Client: My target is a bacterial HTH cro/C1-type domain-containing protein: MISGVFASGGATLVQKGLRSLTTTKIAPIHPGEVLMEDFIEGFGITQHKLAVAIDVPPRRINEIVHGKRGITADTAMRLSRYFGTTPGFWMNLQMRYELDRAEDMLGDTLSGIVPLTMVEVA

The starting binder is this nanobody: AVQLQASGGGFVQPGGSLRLSCAASGFTSSIKMMGWFRQAPGKEREFVSYIVLKRGNTYYEDSVKGRFTISRDNSKNTVYLQMNSLRAEDTATYYCAAPRPGEVKAGETFYWGQGTQVTVSS

This is the structural model for those sequences.
């Protein structure tokens, strides 16, 4: 497990490349926005219909759509079954949101962390 | 009523590329999203990709991400699937689909195109 520390710099490289090429800062996109605007709207259903179809309380769907609740693995499994995606599809949206939000909240905090450097091998 | 016409399938060696097309006709102003599914013999039809026609947002199943690219040309009511780095596991009948607007009974949630065969064989 600890042997993966050398690879942890990959996240920084992805962020550097993306930010260098895109100049517009966009607020993190909550997966509930995707769920509502692209899927519920795209399939022409209601929040209540979805909640009944996947056997969850309507409040859960409403809170996800309004950005007050994240998508858990349980919810991702249910959504994937209904919409025909994989569970990973929804989990990746949630993960992207959390990373984007963390980047915004951390600001320059990460620049104070010195990456592990393997200049010489034993 | 919406009709979807898929084309562009064929035989290709592993590592090769194909581009599928799906032209929509009829009452196309009612569709907000289009996508691709695939079905290998003896397997259930599975999600490949979606595109939101107005916004251009794209979504992919994990196993094709980075290799397949969905795009649209709204002036032609057509979506495309560029499939690169094809593998034997990609062999399937590919179906273009658009969610039907509104609340429809199970099994009738999509307009479907005719399938187009993609065969990846060494």
């Amino acid at each position: 497990m600890i042997s993966g520390v050398f690879a942890s710099g990959g996240a920084t490289l992805v962020q550097k490349g993306l930010r260098s090429l895109t100049t517009t800062k966009i607020a993190p996109i909550h997966p509930g926005e995707v769920l509502m605007e692209d899927f519920i709207e795209g399939f022409g259903i209601t929040q209540h219909k979805l909640a009944v179809a996947i056997d969850v309380p309507p409040r859960r769907i409403n809170e996800i759509v309004h950005g007050k609740r994240g998508i858990t693995a349980d919810t991702a499994m249910r959504l994937s079954r209904y919409f025909g995606t994989t569970p990973g599809f929804w989990m990746n949206l949630q993960m992207r949101y959390e990373l984007d939000r963390a980047e915004d909240m951390l600001g320059d905090t990460l620049s104070g962390i010195v990456p592990l450097t393997m200049v010489e091998v034993a | 009523a919406v009709q979807l016409q898929a084309s562009g399938g064929g035989f290709v060696q592993p590592g090769g590329s194909l581009r599928l097309s799906c032209a929509a006709s009829g009452f196309t102003s009612s569709i907000k999203m289009m996508g691709w599914f695939r079905q290998a013999p003896g397997k259930e039809r599975e999600f490949v990709s979606y595109i939101v026609l107005k916004r251009g947002n794209t979504y992919y199943e994990d196993s094709v991400k980075g290799r397949f690219t969905i795009s649209r040309d709204n002036s032609k009511n057509t979506v495309y699937l560029q499939m690169n780095s094809l593998r034997a596991e990609d062999t399937a009948t590919y179906y273009c689909a658009a969610p039907r607007p509104g609340e429809v009974k199970a099994g009738e949630t999509f307009y479907w195109g005719q399938g187009t065969q993609v065969t990846v064989s060494s």

Where do they meet?

Consultant: The site centres on the target's helical residues Asp38, Phe39 and Phe43, along with the stretch from Tyr82 to Phe89. The binder lays Met33, Tyr50, Tyr59, Pro99 and Phe110 over this aromatic patch, while its Lys32 and Arg55 form salt bridges nearby. Numbering is sequential along each chain and follows no antibody scheme. The structures and effects on binding are all computed, so treat them as plausible guesses rather than measurements.

Client: The first step is G102S, in CDR3. What happens?

Consultant: It is expected to hurt. The binder's Gly102 makes a backbone-to-backbone hydrogen bond with the target's Gly44, and with serine the complex has no reliable predicted arrangement. The loop may need glycine's small size or backbone freedom here. The starting design remains the running best.

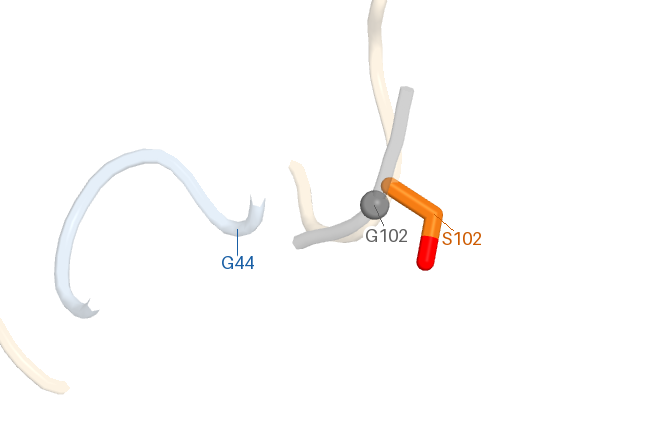
G102S near the target's Gly44, with the variant laid onto the earlier pose, the old side chain gray, the new one orange and target residues blue. These views use one predicted model apiece and draw its polar contacts as dashes; the text counts only contacts that most of the models share.

Client: What about P99V and R100V together, in the same loop?

Consultant: The pair is expected to hurt badly. The binder's Pro99 rests against the target's Phe43, which Arg100 only grazes, and with both valines the binder's placement becomes uncertain. Losing proline's rigidity could unsettle the loop, but neither swap can be blamed alone.

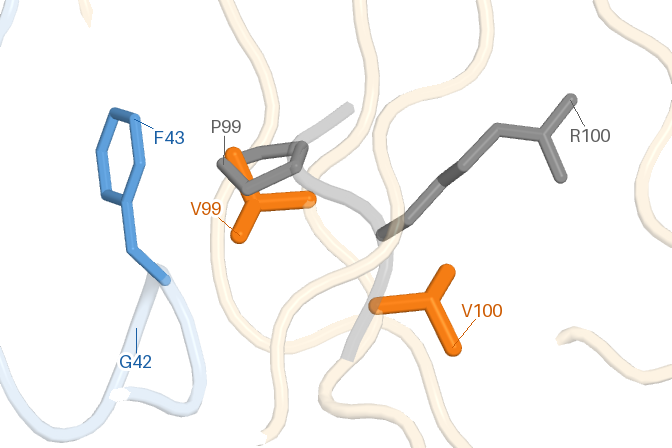
P99V and R100V laid onto the earlier pose, beside the target's Gly42 and Phe43.

Client: And Y50I, in CDR2?

Consultant: Expect it to hurt a great deal. The binder's Tyr50 sets its ring against the target's Phe39 and Phe43 and hydrogen-bonds to the backbone of Phe83. Isoleucine is hydrophobic but has neither ring nor hydroxyl, which may be why no convincing complex emerges.

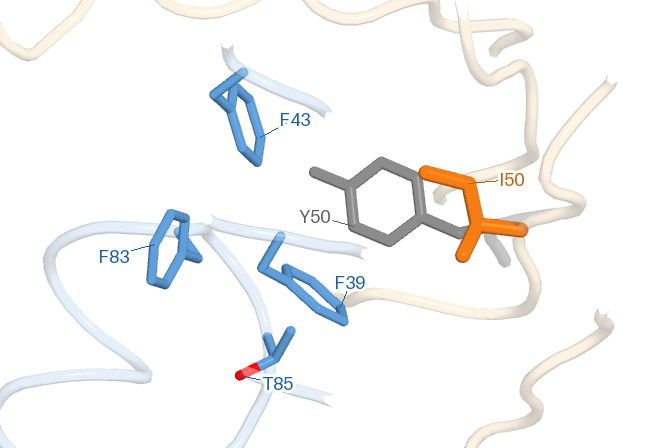
Y50I with the target's Phe39, Phe43, Phe83 and Thr85.

Client: How does Y50W fare?

Consultant: This too is expected to hurt severely, and it leaves the docking unresolved. Tryptophan is aromatic, but it is bulkier and holds its hydrogen-bond donor elsewhere. It probably cannot fit against the target's Phe39 and Phe43 while reaching the Phe83 backbone as tyrosine does.

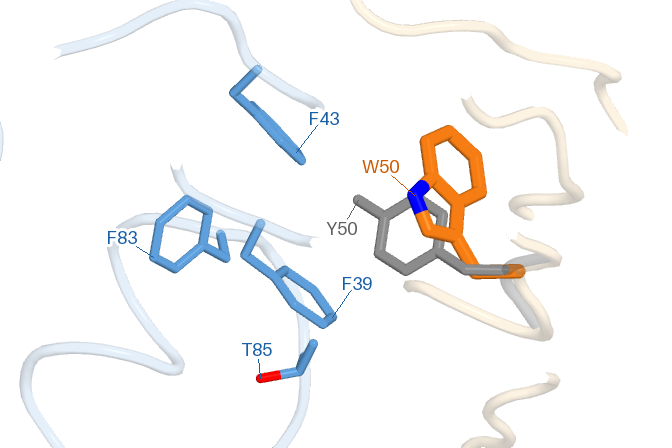
Y50W laid onto the earlier pose, among the target's Phe39, Phe43, Phe83 and Thr85.

Client: What does M33R do in CDR1?

Consultant: It is expected to hurt greatly. The binder's Met33 nestles against the target's Phe39 and Phe43, a natural setting for a flexible, nonpolar side chain. The arginine variant cannot be placed reliably, plausibly because burying a charge there is costly.

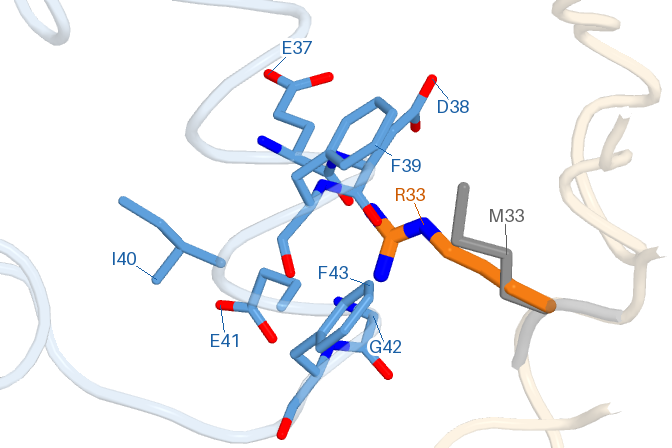
M33R laid onto the earlier pose, with the target's residues from Glu37 through Phe43.

Client: And Y59W, in CDR2?

Consultant: That swap is expected to hurt a lot. The binder's Tyr59 lies against the target's Val34, Asp38, Phe39 and Phe89 and hydrogen-bonds to Asp38. Tryptophan yields no dependable pose, and I suspect its larger ring disturbs both the fit and the bond.

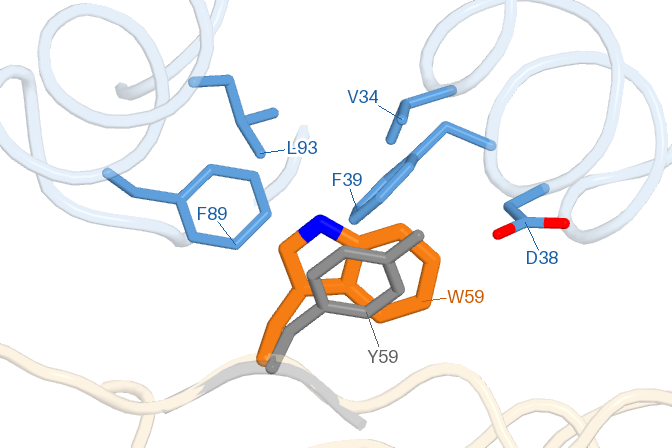
Y59W laid onto the earlier pose, with the target's Val34, Asp38, Phe39, Phe89 and Leu93.

Client: What comes of V104I, in CDR3?

Consultant: It is expected to help greatly, and this becomes the running best. The binder's Val104 has no consistent contact with the target, whereas isoleucine, a carbon longer, brushes the target's Ile45, Lys49, Ala53 and Tyr82. The extra nonpolar reach may help seat the loop, although such light contacts hardly explain so large a gain.

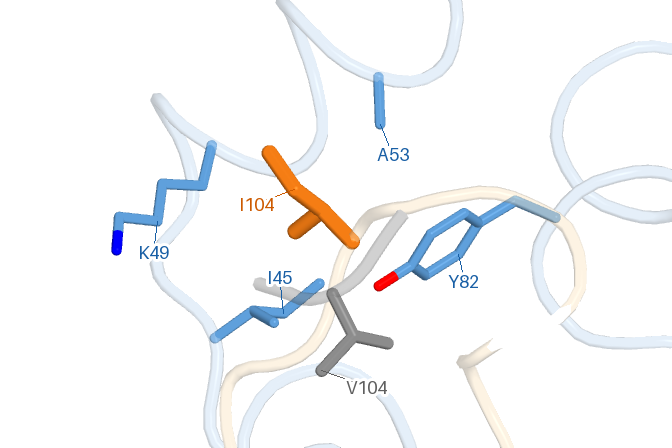
V104I with the old binder laid onto the new pose, near the target's Ile45, Lys49, Ala53 and Tyr82.

Client: With Ile104 carried forward, what about Y59F?

Consultant: It is expected to hurt sharply. Phenylalanine keeps the ring but lacks the hydroxyl that bonds to the target's Asp38, and the binder no longer finds a clear position. Together with Y59W, this suggests that the site needs both tyrosine's shape and its polar tip.

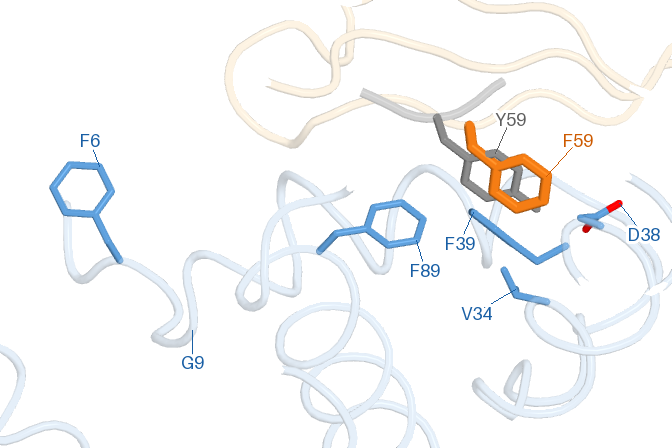
Y59F with target residues including Val34, Asp38, Phe39 and Phe89.

Client: And Y50R?

Consultant: Expect that to hurt heavily. In the running best, Tyr50 touches the target's Phe39 and bonds to the Phe83 backbone, while arginine gives no trustworthy complex. It can donate hydrogen bonds, but its charge and flexibility probably suit this aromatic surface poorly.

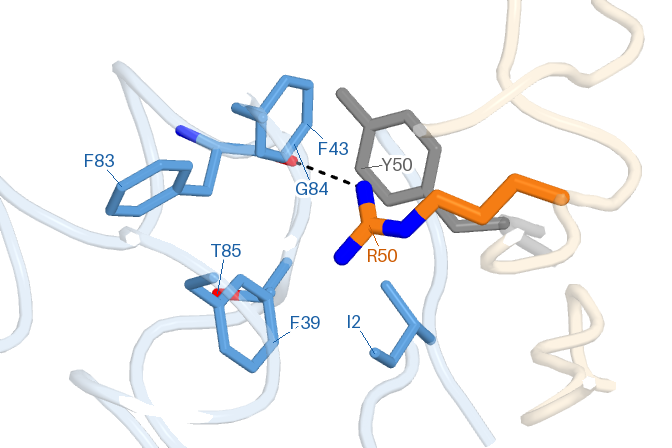
Y50R with target residues including Phe39, Phe43, Phe83, Gly84 and Thr85.

Client: How about E103Y, in CDR3?

Consultant: This swap is expected to help, and it joins the running best. Just before the swap, the binder's Glu103 hydrogen-bonds through its backbone to the target's Tyr82, and Tyr103 does the same. A charged side chain gives way to a neutral aromatic one, but the contacts do not explain the gain.

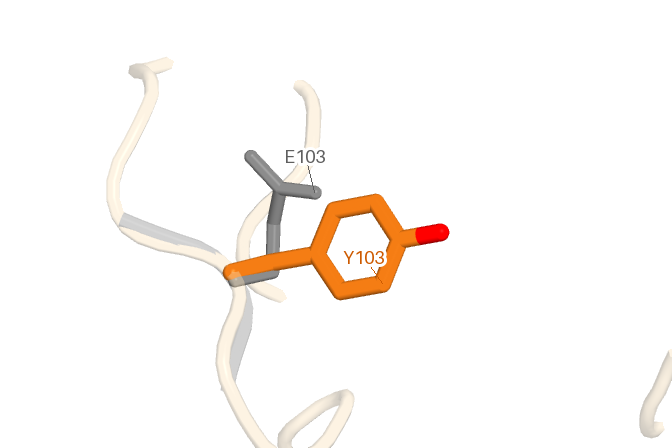
E103Y, with no target residue close enough to be drawn.

Client: What does G102S do on this new background?

Consultant: Here it is expected to hurt badly. The binder's Gly102 now bonds backbone to backbone with the target's Phe43 and Gly44, and serine again leaves the placement in doubt. Losses on both backgrounds suggest that this close approach of the chains depends on glycine.

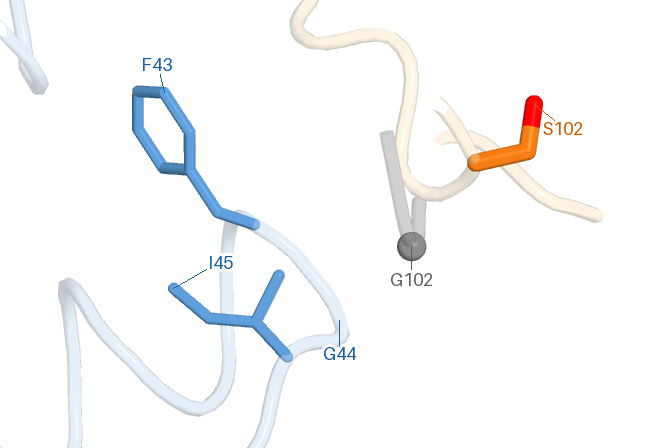
G102S laid onto the earlier pose, beside the target's Phe43, Gly44 and Ile45.

Client: And a step combining R55S in CDR2 with F110L in CDR3?

Consultant: Together they are expected to help, so both enter the running best. The binder's Arg55 has a salt bridge to the target's Asp38, which Ser55 only skims. Leu110 sits against the target's Phe43, as Phe110 does before the swap. Elsewhere, the binder's Asn57 and Tyr59 gain contact with the target's Lys16. Smaller side chains may let the binder settle differently, but the credit belongs to the pair.

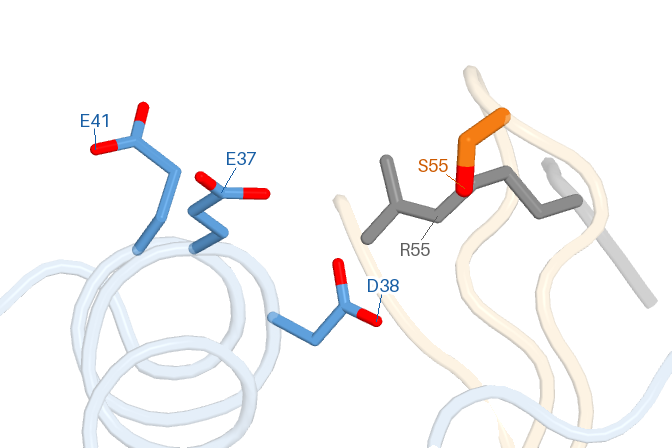
R55S with the target's Glu37, Asp38 and Glu41.

Client: What about Y50F with I104G?

Consultant: That combination is expected to hurt severely, with no credible pose. The binder's Tyr50 contacts the target's Phe39, Phe43 and Thr85, and phenylalanine removes the hydroxyl that bonds to the Phe83 backbone. Glycine strips away the binder's Ile104 side chain, which by now rests on the target's Lys49 and Ala53. Either loss could matter, and this step cannot separate them.

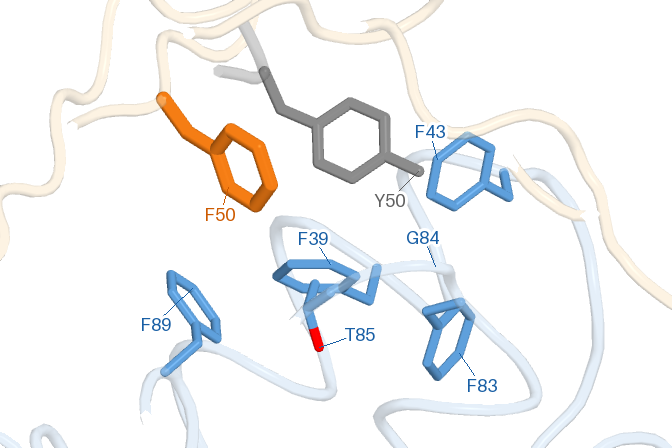
Y50F with the target's Phe39, Phe43, Phe83, Gly84, Thr85 and Phe89.

Client: How does T109I, in CDR3, turn out?

Consultant: It is expected to hurt a great deal. Both side chains lie against the target's Phe43 and Tyr82, but only threonine can hydrogen-bond to the Tyr82 backbone. The binder's Gly102 also loses its bond to the target's Phe43, and its Asn57 and Tyr59 lose touch with the target's Lys16. Threonine's hydroxyl may therefore help align the wider interface.

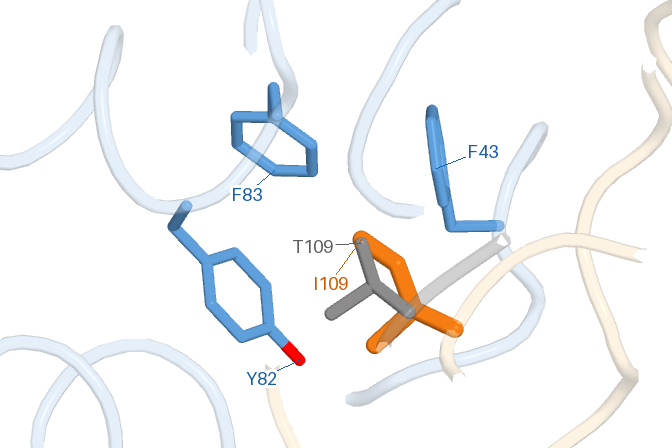
T109I with the target's Phe43, Tyr82 and Phe83.

Client: And L110H, next door?

Consultant: Expect it to hurt. Histidine still meets the target's Phe43, as leucine does, and the binder's Ile104 gains contact with the target's Tyr82. However, the binder's Thr109 and Tyr59 part from the target's Phe43 and Lys16, respectively. A polar ring is probably a poorer partner for this hydrophobic spot, and Leu110 stays.

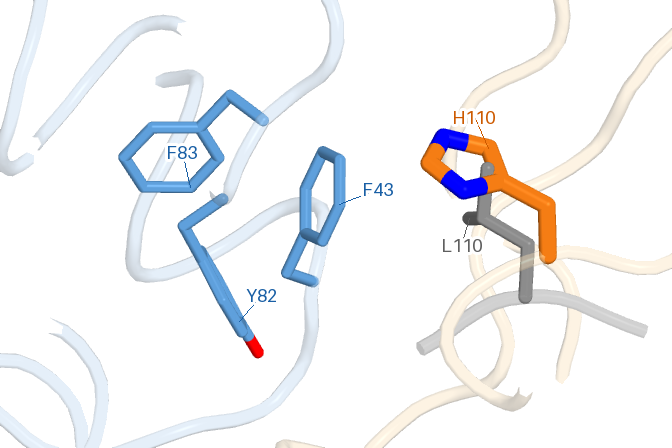
L110H with the target's Phe43, Tyr82 and Phe83.

Client: Which design is best overall?

Consultant: The one carrying R55S, E103Y, V104I and F110L. Together these swaps are expected to help greatly relative to the start, and the interface is predicted with confidence.

Its sequence is: AVQLQASGGGFVQPGGSLRLSCAASGFTSSIKMMGWFRQAPGKEREFVSYIVLKSGNTYYEDSVKGRFTISRDNSKNTVYLQMNSLRAEDTATYYCAAPRPGYIKAGETLYWGQGTQVTVSS

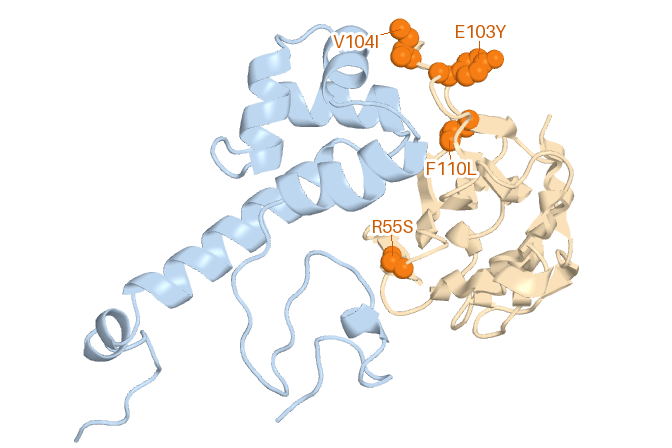
The whole final complex, with the target pale blue, the binder pale orange and the side chains that differ from the start as orange spheres.

Client: So what does this target want from a binder?

Consultant: The predictions favor nonpolar cover for the target's Phe39 and Phe43, edged with well-placed hydroxyls. On the binder, that means Tyr50 bonding to the target's Phe83 backbone, Tyr59 to its Asp38, and Thr109 to its Tyr82 backbone. The binder's Met33, Pro99 and a hydrophobic residue such as leucine at 110 complete the cover, though the evidence for proline comes from a paired swap.

In CDR3, they also favor glycine at 102 for the close backbone approach, isoleucine at 104 to reach the target's Lys49 and Ala53, and tyrosine over glutamate at 103, for reasons that remain unclear. The salt bridge from binder position 55 appears dispensable, at least alongside F110L.

They argue against arginine at binder positions 33 and 50, histidine at 110 and serine at 102. They also disfavor trading Tyr50 for isoleucine, enlarging Tyr50 or Tyr59 to tryptophan, and giving up the hydroxyl at 59 or 109.